What makes a minibinder better against a TetR-type domain, one edit at a time

The target is the HTH tetR-type domain-containing protein from Pseudonocardiaceae.

Target sequence: MPDEAQGAEVSVTEIAERAGIGKGTVFRHFATKEDLIAAVVEDLLDDLITAAVARCDATDPAAALREFMTYGVDRLAGNQALCDVASGSVRHPDVQAAVVRLGDAAQALVDRARLRADVTGRDVVLLMTGVHQAAAPLRDTEPDLWRRYLDLLFGGLFDTTDPAPPSA

Starting binder, the first baseline: SPEVERFIDAVLEAAEKGLSSEFADYLVANYSNDEIMGLAGSAHAAAKELAREGDKESSRIVKEFFRLFANKFLASQQ

Predicted structure:
């Protein structure tokens, strides 16, 4: 079907033309690129908060935690450009507040999952970031490598005297 | 502003037609960095305004577009 990409391109061009978005029209709503990055990071964190809250009453709490962590790392992997520019140095107050709220939301999942004593929601959120970062250098050749690291990590969240946690 | 209103109408139309990703790609490819920052800011502000007005469905659509558009823009900067 040689016209499918051309058909979508024509439809998008028509939408843009009706909007009258002229070149050179600039709406300076964000003062800096850093402010835009912070807004996008906050949106991503809110999405993760929603995902955690949606799972806090699940019938299988360990599976719910695993699903949340899988979702979260997948979202980070799907937003790699954001993670590259945001990693290590975004200190915007709204982002920091969202990180705290995400840790609190994750704590609800942790409390039900029968993990090792001392594991916190903050630990889980940071470890998700760690899994993503560990796999990031190979993202172009091994895009699913983070799934292996998450599996290995997830097993370590349980008491060492128990057998390995159930497979997903 | 009438320009912002037309842009938000375009965002909503693209979503209705299942063309949000293609529309975001078009904008990233055809506008300058300053223009994209303005469009992204307009979408971000509009999503908040729609929520305050009680139009949760339009707010959700515009917020999702803002996220998609900004991520495509940031990817283009690598």
């Amino acid at each position: 079907m040689p016209d499918e990409a051309q058909g979508a391109e024509v439809s998008v061009t028509e939408i843009a033309e009706r909007a009258g978005i002229g070149k050179g029209t600039v709406f300076r709503h964000f003062a800096t690129k850093e402010d835009l990055i912070a807004a996008v990071v906050e949106d991503l964190l809110d999405d993760l908060i929603t995902a955690a809250v949606a799972r806090c009453d699940a019938t299988d709490p360990a599976a719910a935690l695993r699903e949340f962590m899988t979702y979260g790392v997948d979202r980070l992997a799907g937003n790699q450009a954001l993670c590259d520019v945001a990693s290590g140095s975004v200190r915007h107050p709204d982002v920091q507040a969202a990180v705290v709220r995400l840790g609190d939301a994750a704590q609800a999942l942790v409390d039900r999952a029968r993990l090792r004593a001392d594991v916190t929601g903050r630990d889980v959120v940071l470890l998700m970031t760690g899994v993503h970062q560990a796999a990031a250098p190979l993202r172009d050749t091994e895009p699913d490598l983070w799934r292996r690291y998450l599996d290995l990590l997830f097993g370590g969240l349980f008491d060492t005297t128990d057998p390995a946690p159930p497979s997903a | 502003s009438p320009e912002v209103e037309r842009f938000i109408d375009a965002v909503l139309e693209a979503a209705e037609k299942g063309l949000s990703s293609e529309f975001a790609d078009y904008l990233v490819a055809n506008y300058s960095n300053d223009e994209i920052m303005g469009l992204a800011g307009s979408a971000h502000a509009a999503a908040k305004e729609l929520a305050r007005e009680g139009d949760k469905e339009s707010s959700r659509i515009v917020k999702e577009f803002f996220r998609l558009f900004a991520n495509k823009f940031l990817a283009s900067q690598q």

Everything here is computed: a structure prediction model's interface score, not a laboratory assay, decides whether a candidate counts as a gain or a loss.

What happens when the binder's alanine 10 to lysine is tried? Ala10 sits on helix 1, its small side chain only grazing the target's Ile15 and Ala19. The answer is no clear predicted change, and the baseline stays as it is. Lys10 reaches Ile15, Arg18 and Ala19, but its positive charge lies near that of Arg18, and the binder's Arg6 loses its contacts with Ala19. The new contact is probably offset by these costs.

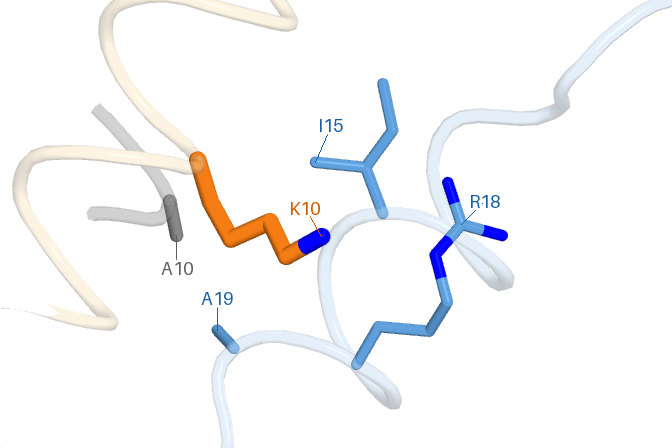
Close-up of alanine 10 to lysine, with the old side chain in gray, the new one in orange and the target's Ile15, Arg18 and Ala19 in blue. In every panel, a dashed line is a polar contact in that particular model; the text counts only contacts that most of the models share.

Can two small edits, valine 4 to isoleucine on helix 1 and glycine 41 to asparagine on helix 3, work together? Val4 lies against the target's Phe27, while Gly41 has only slight contact with His29 and Phe30. This candidate brings a predicted gain, and both edits enter the baseline. Ile4 keeps to Phe27, and Asn41 hydrogen-bonds to the backbone of Arg28 while touching His29 and Phe30. A polar side chain where there was none may help, but the pair doesn't show which edit matters.

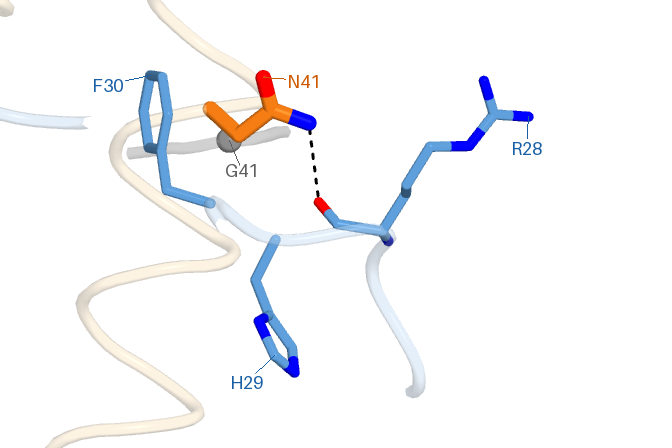
Close-up of glycine 41 to asparagine, with the target's Arg28, His29 and Phe30.

Does the length of an acidic side chain matter at the edge of helix 2? The edit is glutamate 22 to aspartate, and Glu22 makes only light contact with the target's Ala8 and Val12. There is no meaningful predicted difference, so the baseline keeps Glu22. Asp22 still brushes Val12 and no longer reaches Ala8. With so little contact either way, the shorter acid probably has little to lose.

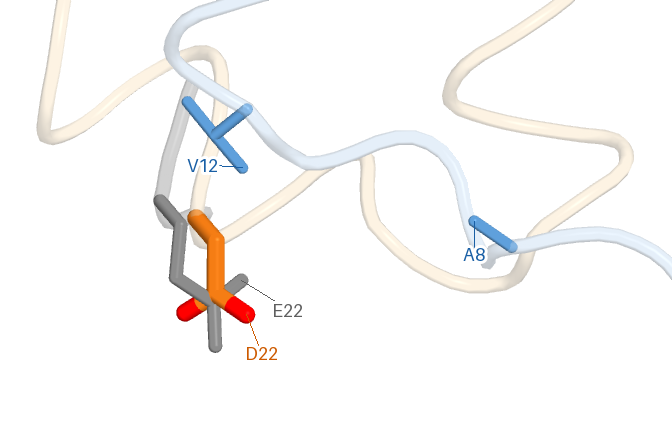
Close-up of glutamate 22 to aspartate, with the target's Ala8 and Val12.

What if leucine 39 to glutamate puts a charge on helix 3? In the baseline, Leu39 rests against the target's Ile21 and Phe27. The result is a large predicted loss, and the edit is dropped. Glu39 has only a faint contact with Ile21 and none with Phe27, and the binder's Glu3 also leaves Phe27. A likely reason is that a charged side chain is a poor partner for two hydrophobic ones.

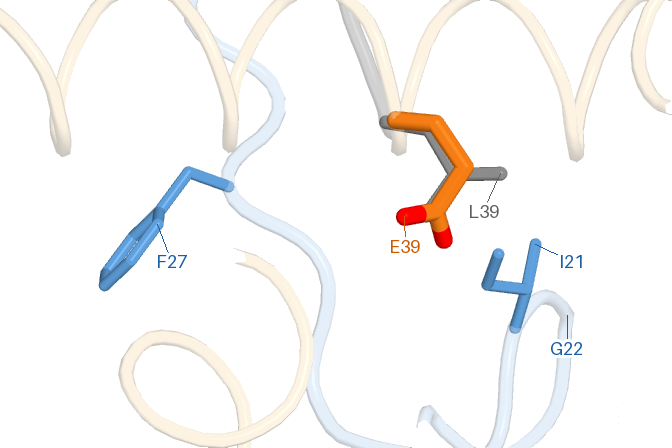
Close-up of leucine 39 to glutamate, with the target's Ile21, Gly22 and Phe27.

And phenylalanine 66 to aspartate, on helix 4? Phe66 lies against the target's Phe30, Leu36, Ala39 and Val40. Here too comes a large predicted loss, and Phe66 stays. The model no longer places the binder on the target with any certainty, so there are no new contacts to read. Swapping a large aromatic ring for a small negative charge beside a mostly hydrophobic surface plausibly explains it.

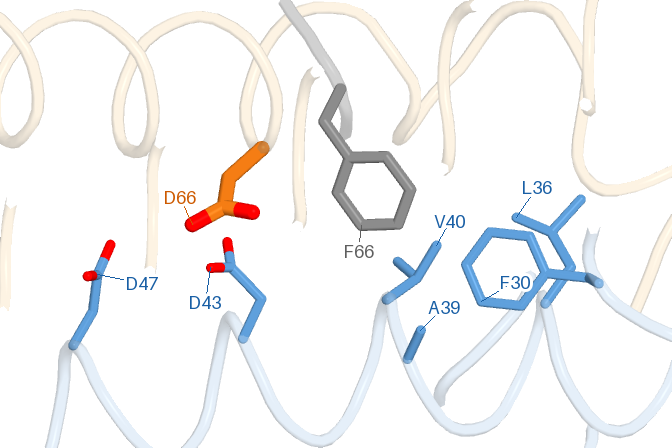
Close-up of phenylalanine 66 to aspartate, laid onto the earlier design's pose, with the target's Phe30, Leu36, Ala39, Val40, Asp43 and Asp47.

Is a charge needed one position further along, or will arginine 67 to methionine do? Arg67 forms salt bridges with the target's Asp43 and Asp47, though it also sits near the like-charged Arg75. The candidate shows a predicted gain, and Met67 joins the baseline. It lies against Val40, Asp43 and Leu44, and nearby Asn71 now hydrogen-bonds to the backbone of Leu82. Perhaps a long nonpolar side chain suits Val40 and Leu44, while the repulsion from Arg75 disappears.

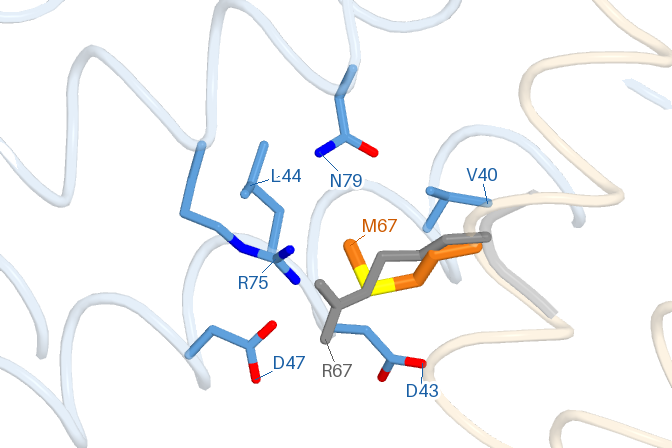
Close-up of arginine 67 to methionine, with the target's Val40, Asp43, Leu44, Asp47, Arg75 and Asn79.

What do arginine 6 to tryptophan and methionine 37 to aspartate do as a pair? Arg6, on helix 1, hydrogen-bonds to the backbone of the target's Ala19 and lies against it; Met37, on helix 3, covers Ala31, Thr32, Lys33 and Leu36. Together they give a predicted loss, and neither is kept. Trp6 still touches Ala19 but lacks the hydrogen bond. Asp37 turns to His29 and Phe30, with a hydrogen bond to the backbone of Phe30. The lost hydrogen bond and the lost nonpolar contact may both count, but the pair can't separate them.

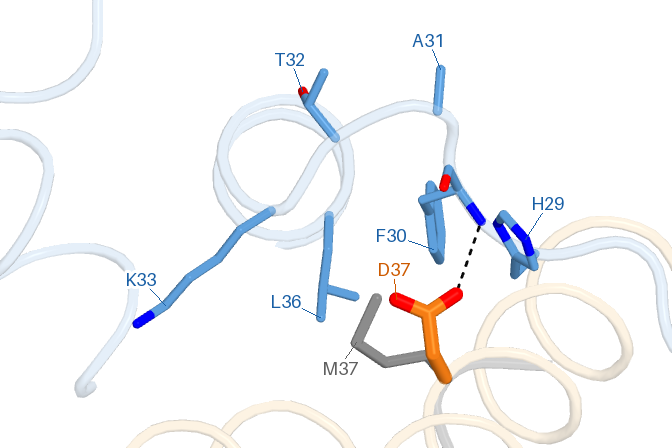
Close-up of methionine 37 to aspartate, with the target's His29, Phe30, Ala31, Thr32, Lys33 and Leu36.

Would a bigger side chain fill space on helix 4, with alanine 70 to leucine? Ala70 has only slight contact with the target's Leu36 and Val40. The answer is a predicted loss, and Ala70 remains. Leu70 does make fuller contact with both residues, yet Phe66 and Phe73 let go of Leu36, and Lys63 loses its salt bridge with Asp47. The added bulk probably disturbs its neighbors more than it helps.

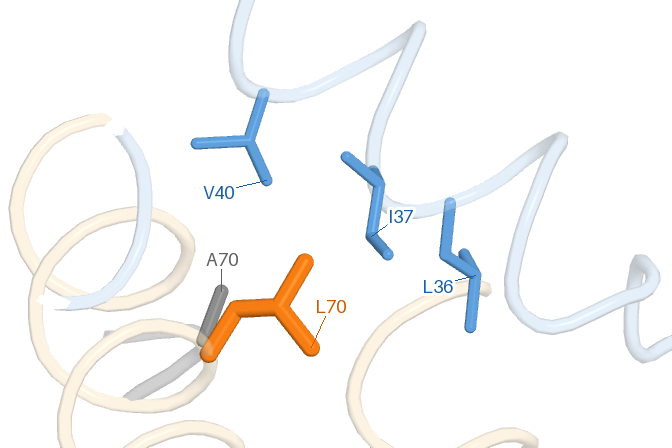
Close-up of alanine 70 to leucine, with the target's Leu36, Ile37 and Val40.

What if isoleucine 4 to valine and asparagine 41 to glycine put both positions back to their starting residues? Ile4 lies against the target's Phe27, and Asn41 by now against Ala31. Predicted binding is about level, and the baseline is unchanged. Val4 keeps to Phe27, while Gly41 only skims Arg28 and Phe30. The earlier gain from this pair doesn't reappear as a loss here, so it may depend on the rest of the design, or be small.

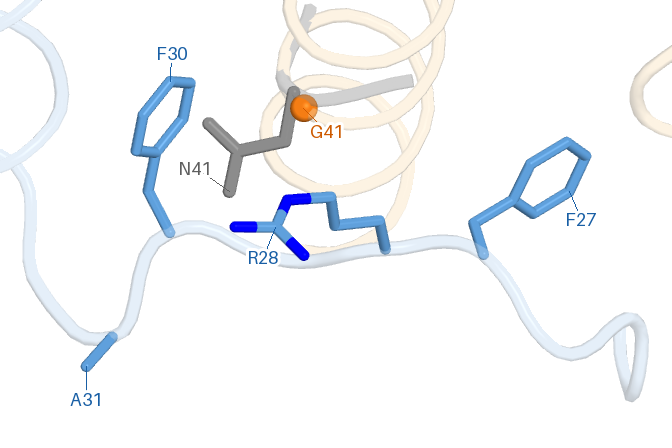
Close-up of asparagine 41 to glycine, made together with isoleucine 4 to valine, with the target's Phe27, Arg28, Phe30 and Ala31.

And asparagine 41 to glycine alone? Asn41 has its one contact with the target's Ala31. Again the prediction barely moves, and Asn41 stays. Gly41 is left with slight touches on Arg28, His29 and Phe30. One modest contact at this position seems to carry little weight.

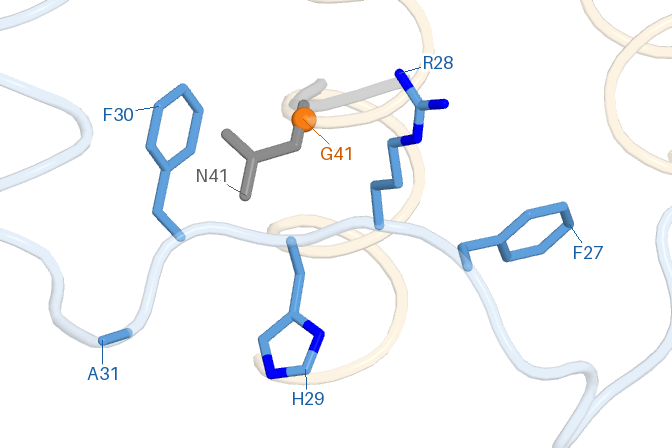
Close-up of asparagine 41 to glycine on its own, with the target's Phe27, Arg28, His29, Phe30 and Ala31.

How does the interface take tyrosine 31 to valine together with phenylalanine 66 to arginine? Tyr31, in a loop, contacts the target's Ile21 and hydrogen-bonds to its backbone; Phe66 covers Leu36, Ala39 and Val40. This candidate suffers a large predicted loss, and both edits are dropped. Val31 only grazes Ile21, without the hydrogen bond. Arg66 gains a salt bridge with Asp43 but keeps only Ala39 of the nonpolar contacts. One salt bridge probably doesn't repay what is given up, though the shares of the two edits stay unknown.

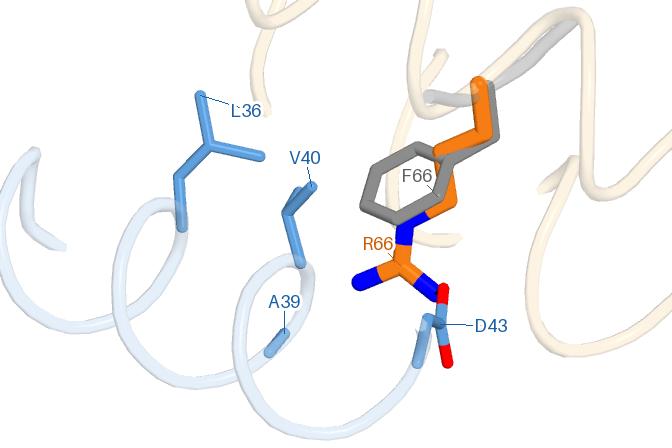
Close-up of phenylalanine 66 to arginine, with the target's Leu36, Ala39, Val40 and Asp43.

Could a large aromatic ring do better on helix 3, through methionine 37 to tryptophan? Met37 spans the target's Ala31, Thr32, Lys33 and Leu36. The outcome is a large predicted loss, and Met37 stays. Trp37 keeps only Lys33, and Met67 loses Val40. The bulky, rigid ring probably can't settle where the slim, flexible methionine does.

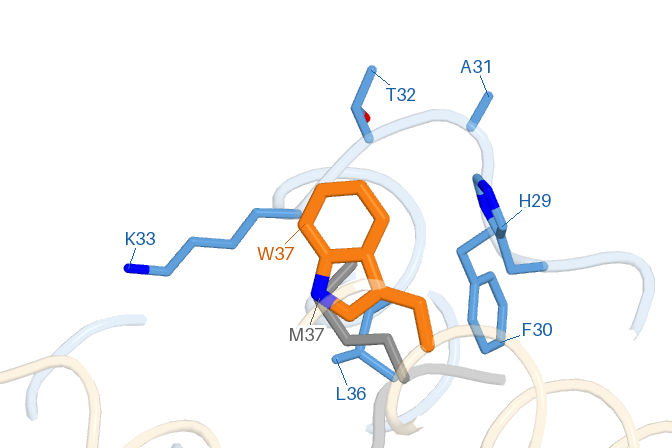
Close-up of methionine 37 to tryptophan, with the target's His29, Phe30, Ala31, Thr32, Lys33 and Leu36.

What follows from histidine 44 to tyrosine and methionine 67 to asparagine? His44, on helix 3, touches the target's Ala39 and hydrogen-bonds to Asp43; Met67 lies against Val40, Asp43 and Leu44. A predicted loss follows, and the baseline holds. Tyr44 meets Phe30 and Ala39 without the bond to Asp43, while Asn67 hydrogen-bonds to Asp43 but leaves Val40 and Leu44. The polar, shorter Asn67 may be a weaker match for those two residues, though histidine 44 to tyrosine could share the cost.

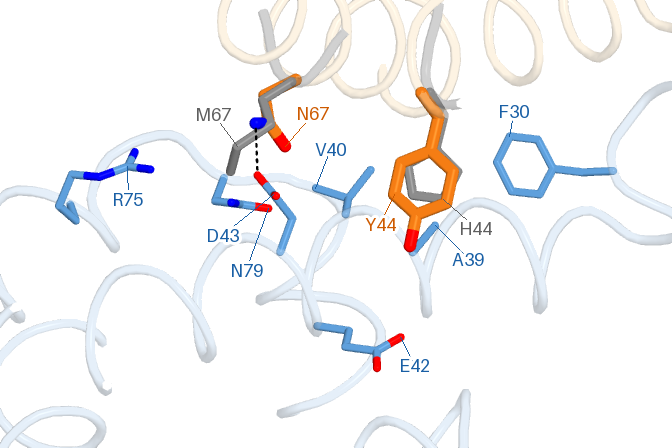
Close-up of methionine 67 to asparagine and histidine 44 to tyrosine, with the target's Phe30, Ala39, Val40, Glu42, Asp43, Arg75 and Asn79.

Do asparagine 41 to methionine and glutamine 78 to leucine add useful nonpolar contact? Asn41 touches the target's Ala31, and Gln78, near the binder's end, just reaches Asp84. The two bring a predicted loss and go no further. Yet Met41 lies against Leu36 and Ala39, and Leu78 against Val85. The contacts look richer, so they don't explain the result.

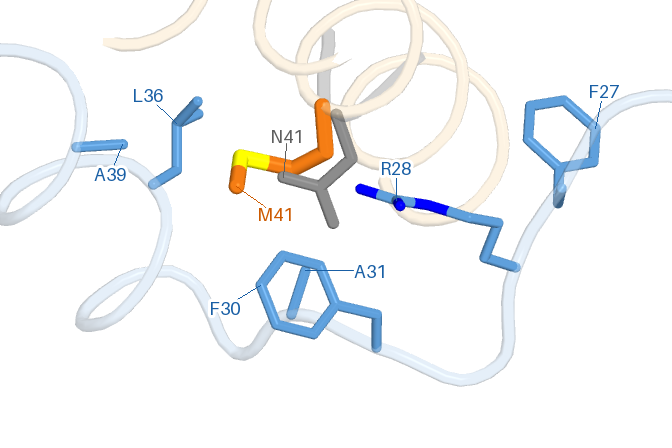
Close-up of asparagine 41 to methionine, with the target's Phe27, Arg28, Phe30, Ala31, Leu36 and Ala39.

How about arginine 6 to tyrosine with alanine 14 to leucine, both on helix 1? Arg6 contacts the target's Ala19 and hydrogen-bonds to its backbone; Ala14 only brushes Ile15. This, too, is a predicted loss, and both old residues stay. Tyr6 still touches Ala19 but lacks the hydrogen bond, and Leu14 reaches Val12 and Ile15 while Phe23 loses Ile15. The missing hydrogen bond may matter, as it may with tryptophan, but a second edit is present both times.

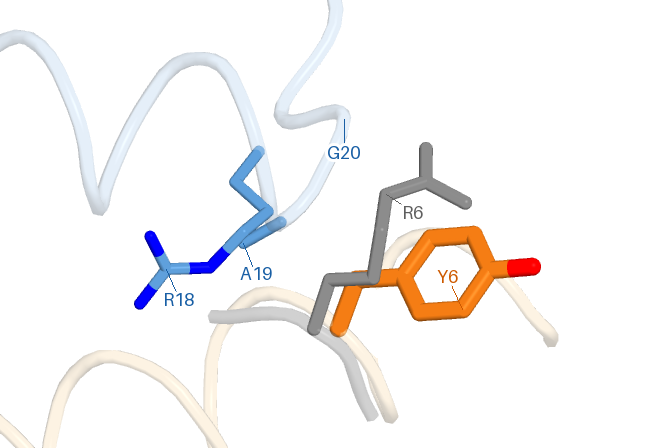
Close-up of arginine 6 to tyrosine, with the target's Arg18, Ala19 and Gly20.

Can close relatives stand in on helix 4, with lysine 63 to arginine and methionine 67 to isoleucine? Lys63 touches the target's Asp43 and forms a salt bridge with Asp47; Met67 lies against Val40, Asp43 and Leu44. The pair shows a predicted loss, so the baseline is kept. Arg63 makes the same contacts as Lys63, whereas Ile67 no longer reaches Leu44. Isoleucine's shorter side chain is a plausible cause, not an isolated one.

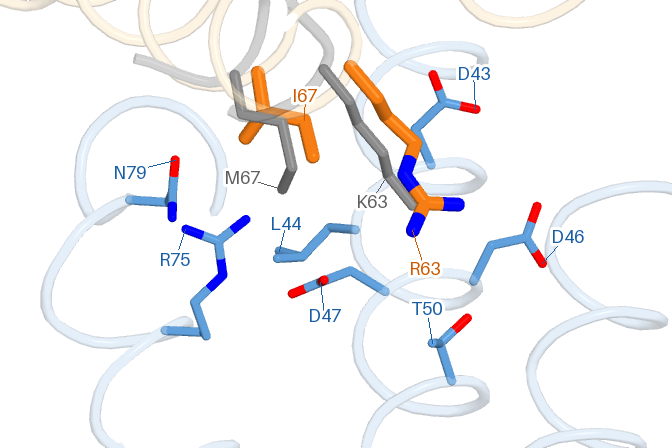
Close-up of methionine 67 to isoleucine and lysine 63 to arginine, with the target's Asp43, Leu44, Asp46, Asp47, Thr50, Arg75 and Asn79.

What becomes of isoleucine 4 to aspartate with lysine 17 to alanine? Ile4 lies against the target's Phe27, and Lys17 sits near the like-charged Arg18. Predicted binding hardly shifts, and neither edit is adopted. Asp4 still rests against Phe27, while Ala17 has no lasting contact. Removing the repulsion from Arg18 might offset a less suitable partner for Phe27, but the pair can't show it.

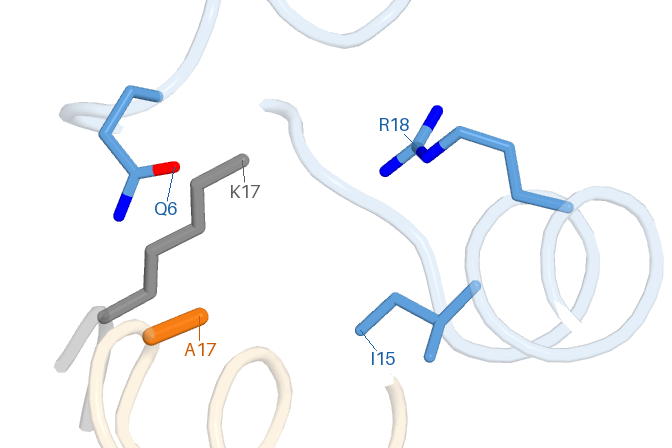
Close-up of lysine 17 to alanine, with the target's Gln6, Ile15 and Arg18.

Finally, what do alanine 10 to leucine and leucine 19 to isoleucine do? Ala10 barely meets the target's Ile15 and Ala19; Leu19, on helix 2, lies against Ala8 and Val12. A large predicted loss results, and both edits are rejected. Leu10 meets Ile15, Arg18 and Ala19, and Ile19 meets Ser11, Val12 and Ile15 but not Ala8. Farther away, Asn71 loses its contacts with Asn79 and Leu82. These changes don't fully explain so large a drop.

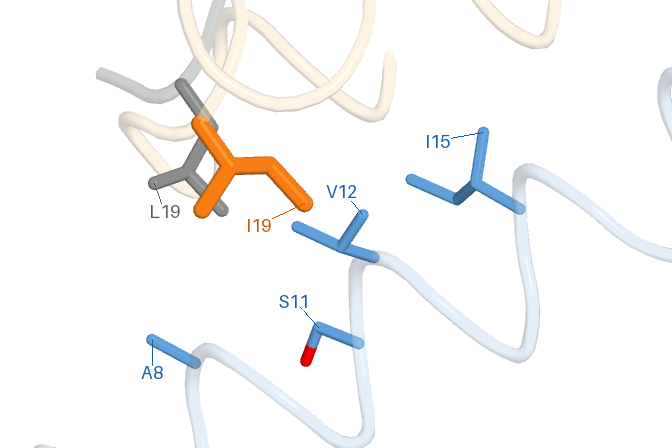
Close-up of leucine 19 to isoleucine, with the target's Ala8, Ser11, Val12 and Ile15.

Which design is best overall? It is the baseline carrying valine 4 to isoleucine, glycine 41 to asparagine and arginine 67 to methionine, a large predicted gain over the start.

Final binder: SPEIERFIDAVLEAAEKGLSSEFADYLVANYSNDEIMGLANSAHAAAKELAREGDKESSRIVKEFFMLFANKFLASQQ

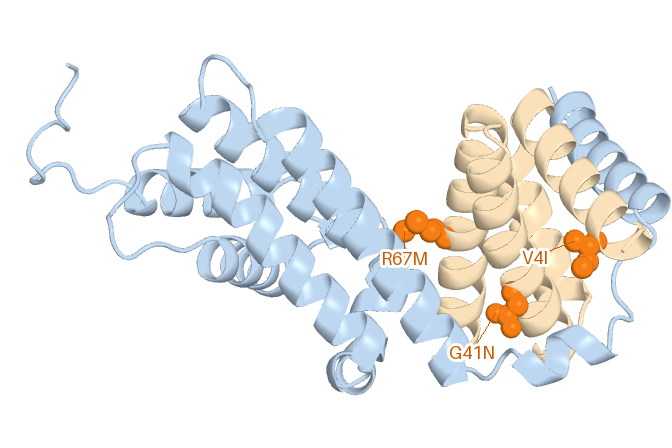
The whole final complex, with the target in pale blue, the binder in pale orange and the side chains that differ from the start as orange spheres.

So what does this target want from a binder? The predictions favor nonpolar side chains of the right shape at a few positions. Leucine suits position 39, against Ile21, and glutamate there costs much. Phenylalanine suits position 66, against Leu36, Ala39 and Val40; both charged replacements fare far worse, though arginine came with a second edit. Flexible methionine suits position 37, where tryptophan alone does badly and aspartate loses in a pair. Methionine also suits position 67, beating arginine outright, while asparagine and isoleucine lose only in company.

Where does polarity help? The predictions favor keeping Arg6, which hydrogen-bonds to the backbone of Ala19, and perhaps Tyr31 and His44, though no edit at these three was tested alone. Positions 4, 22 and 41 look forgiving of several small changes.

What is best avoided? Charge against the hydrophobic patches, and bulk added on the assumption that more contact means better predicted binding: leucine at position 70 touches more and still loses.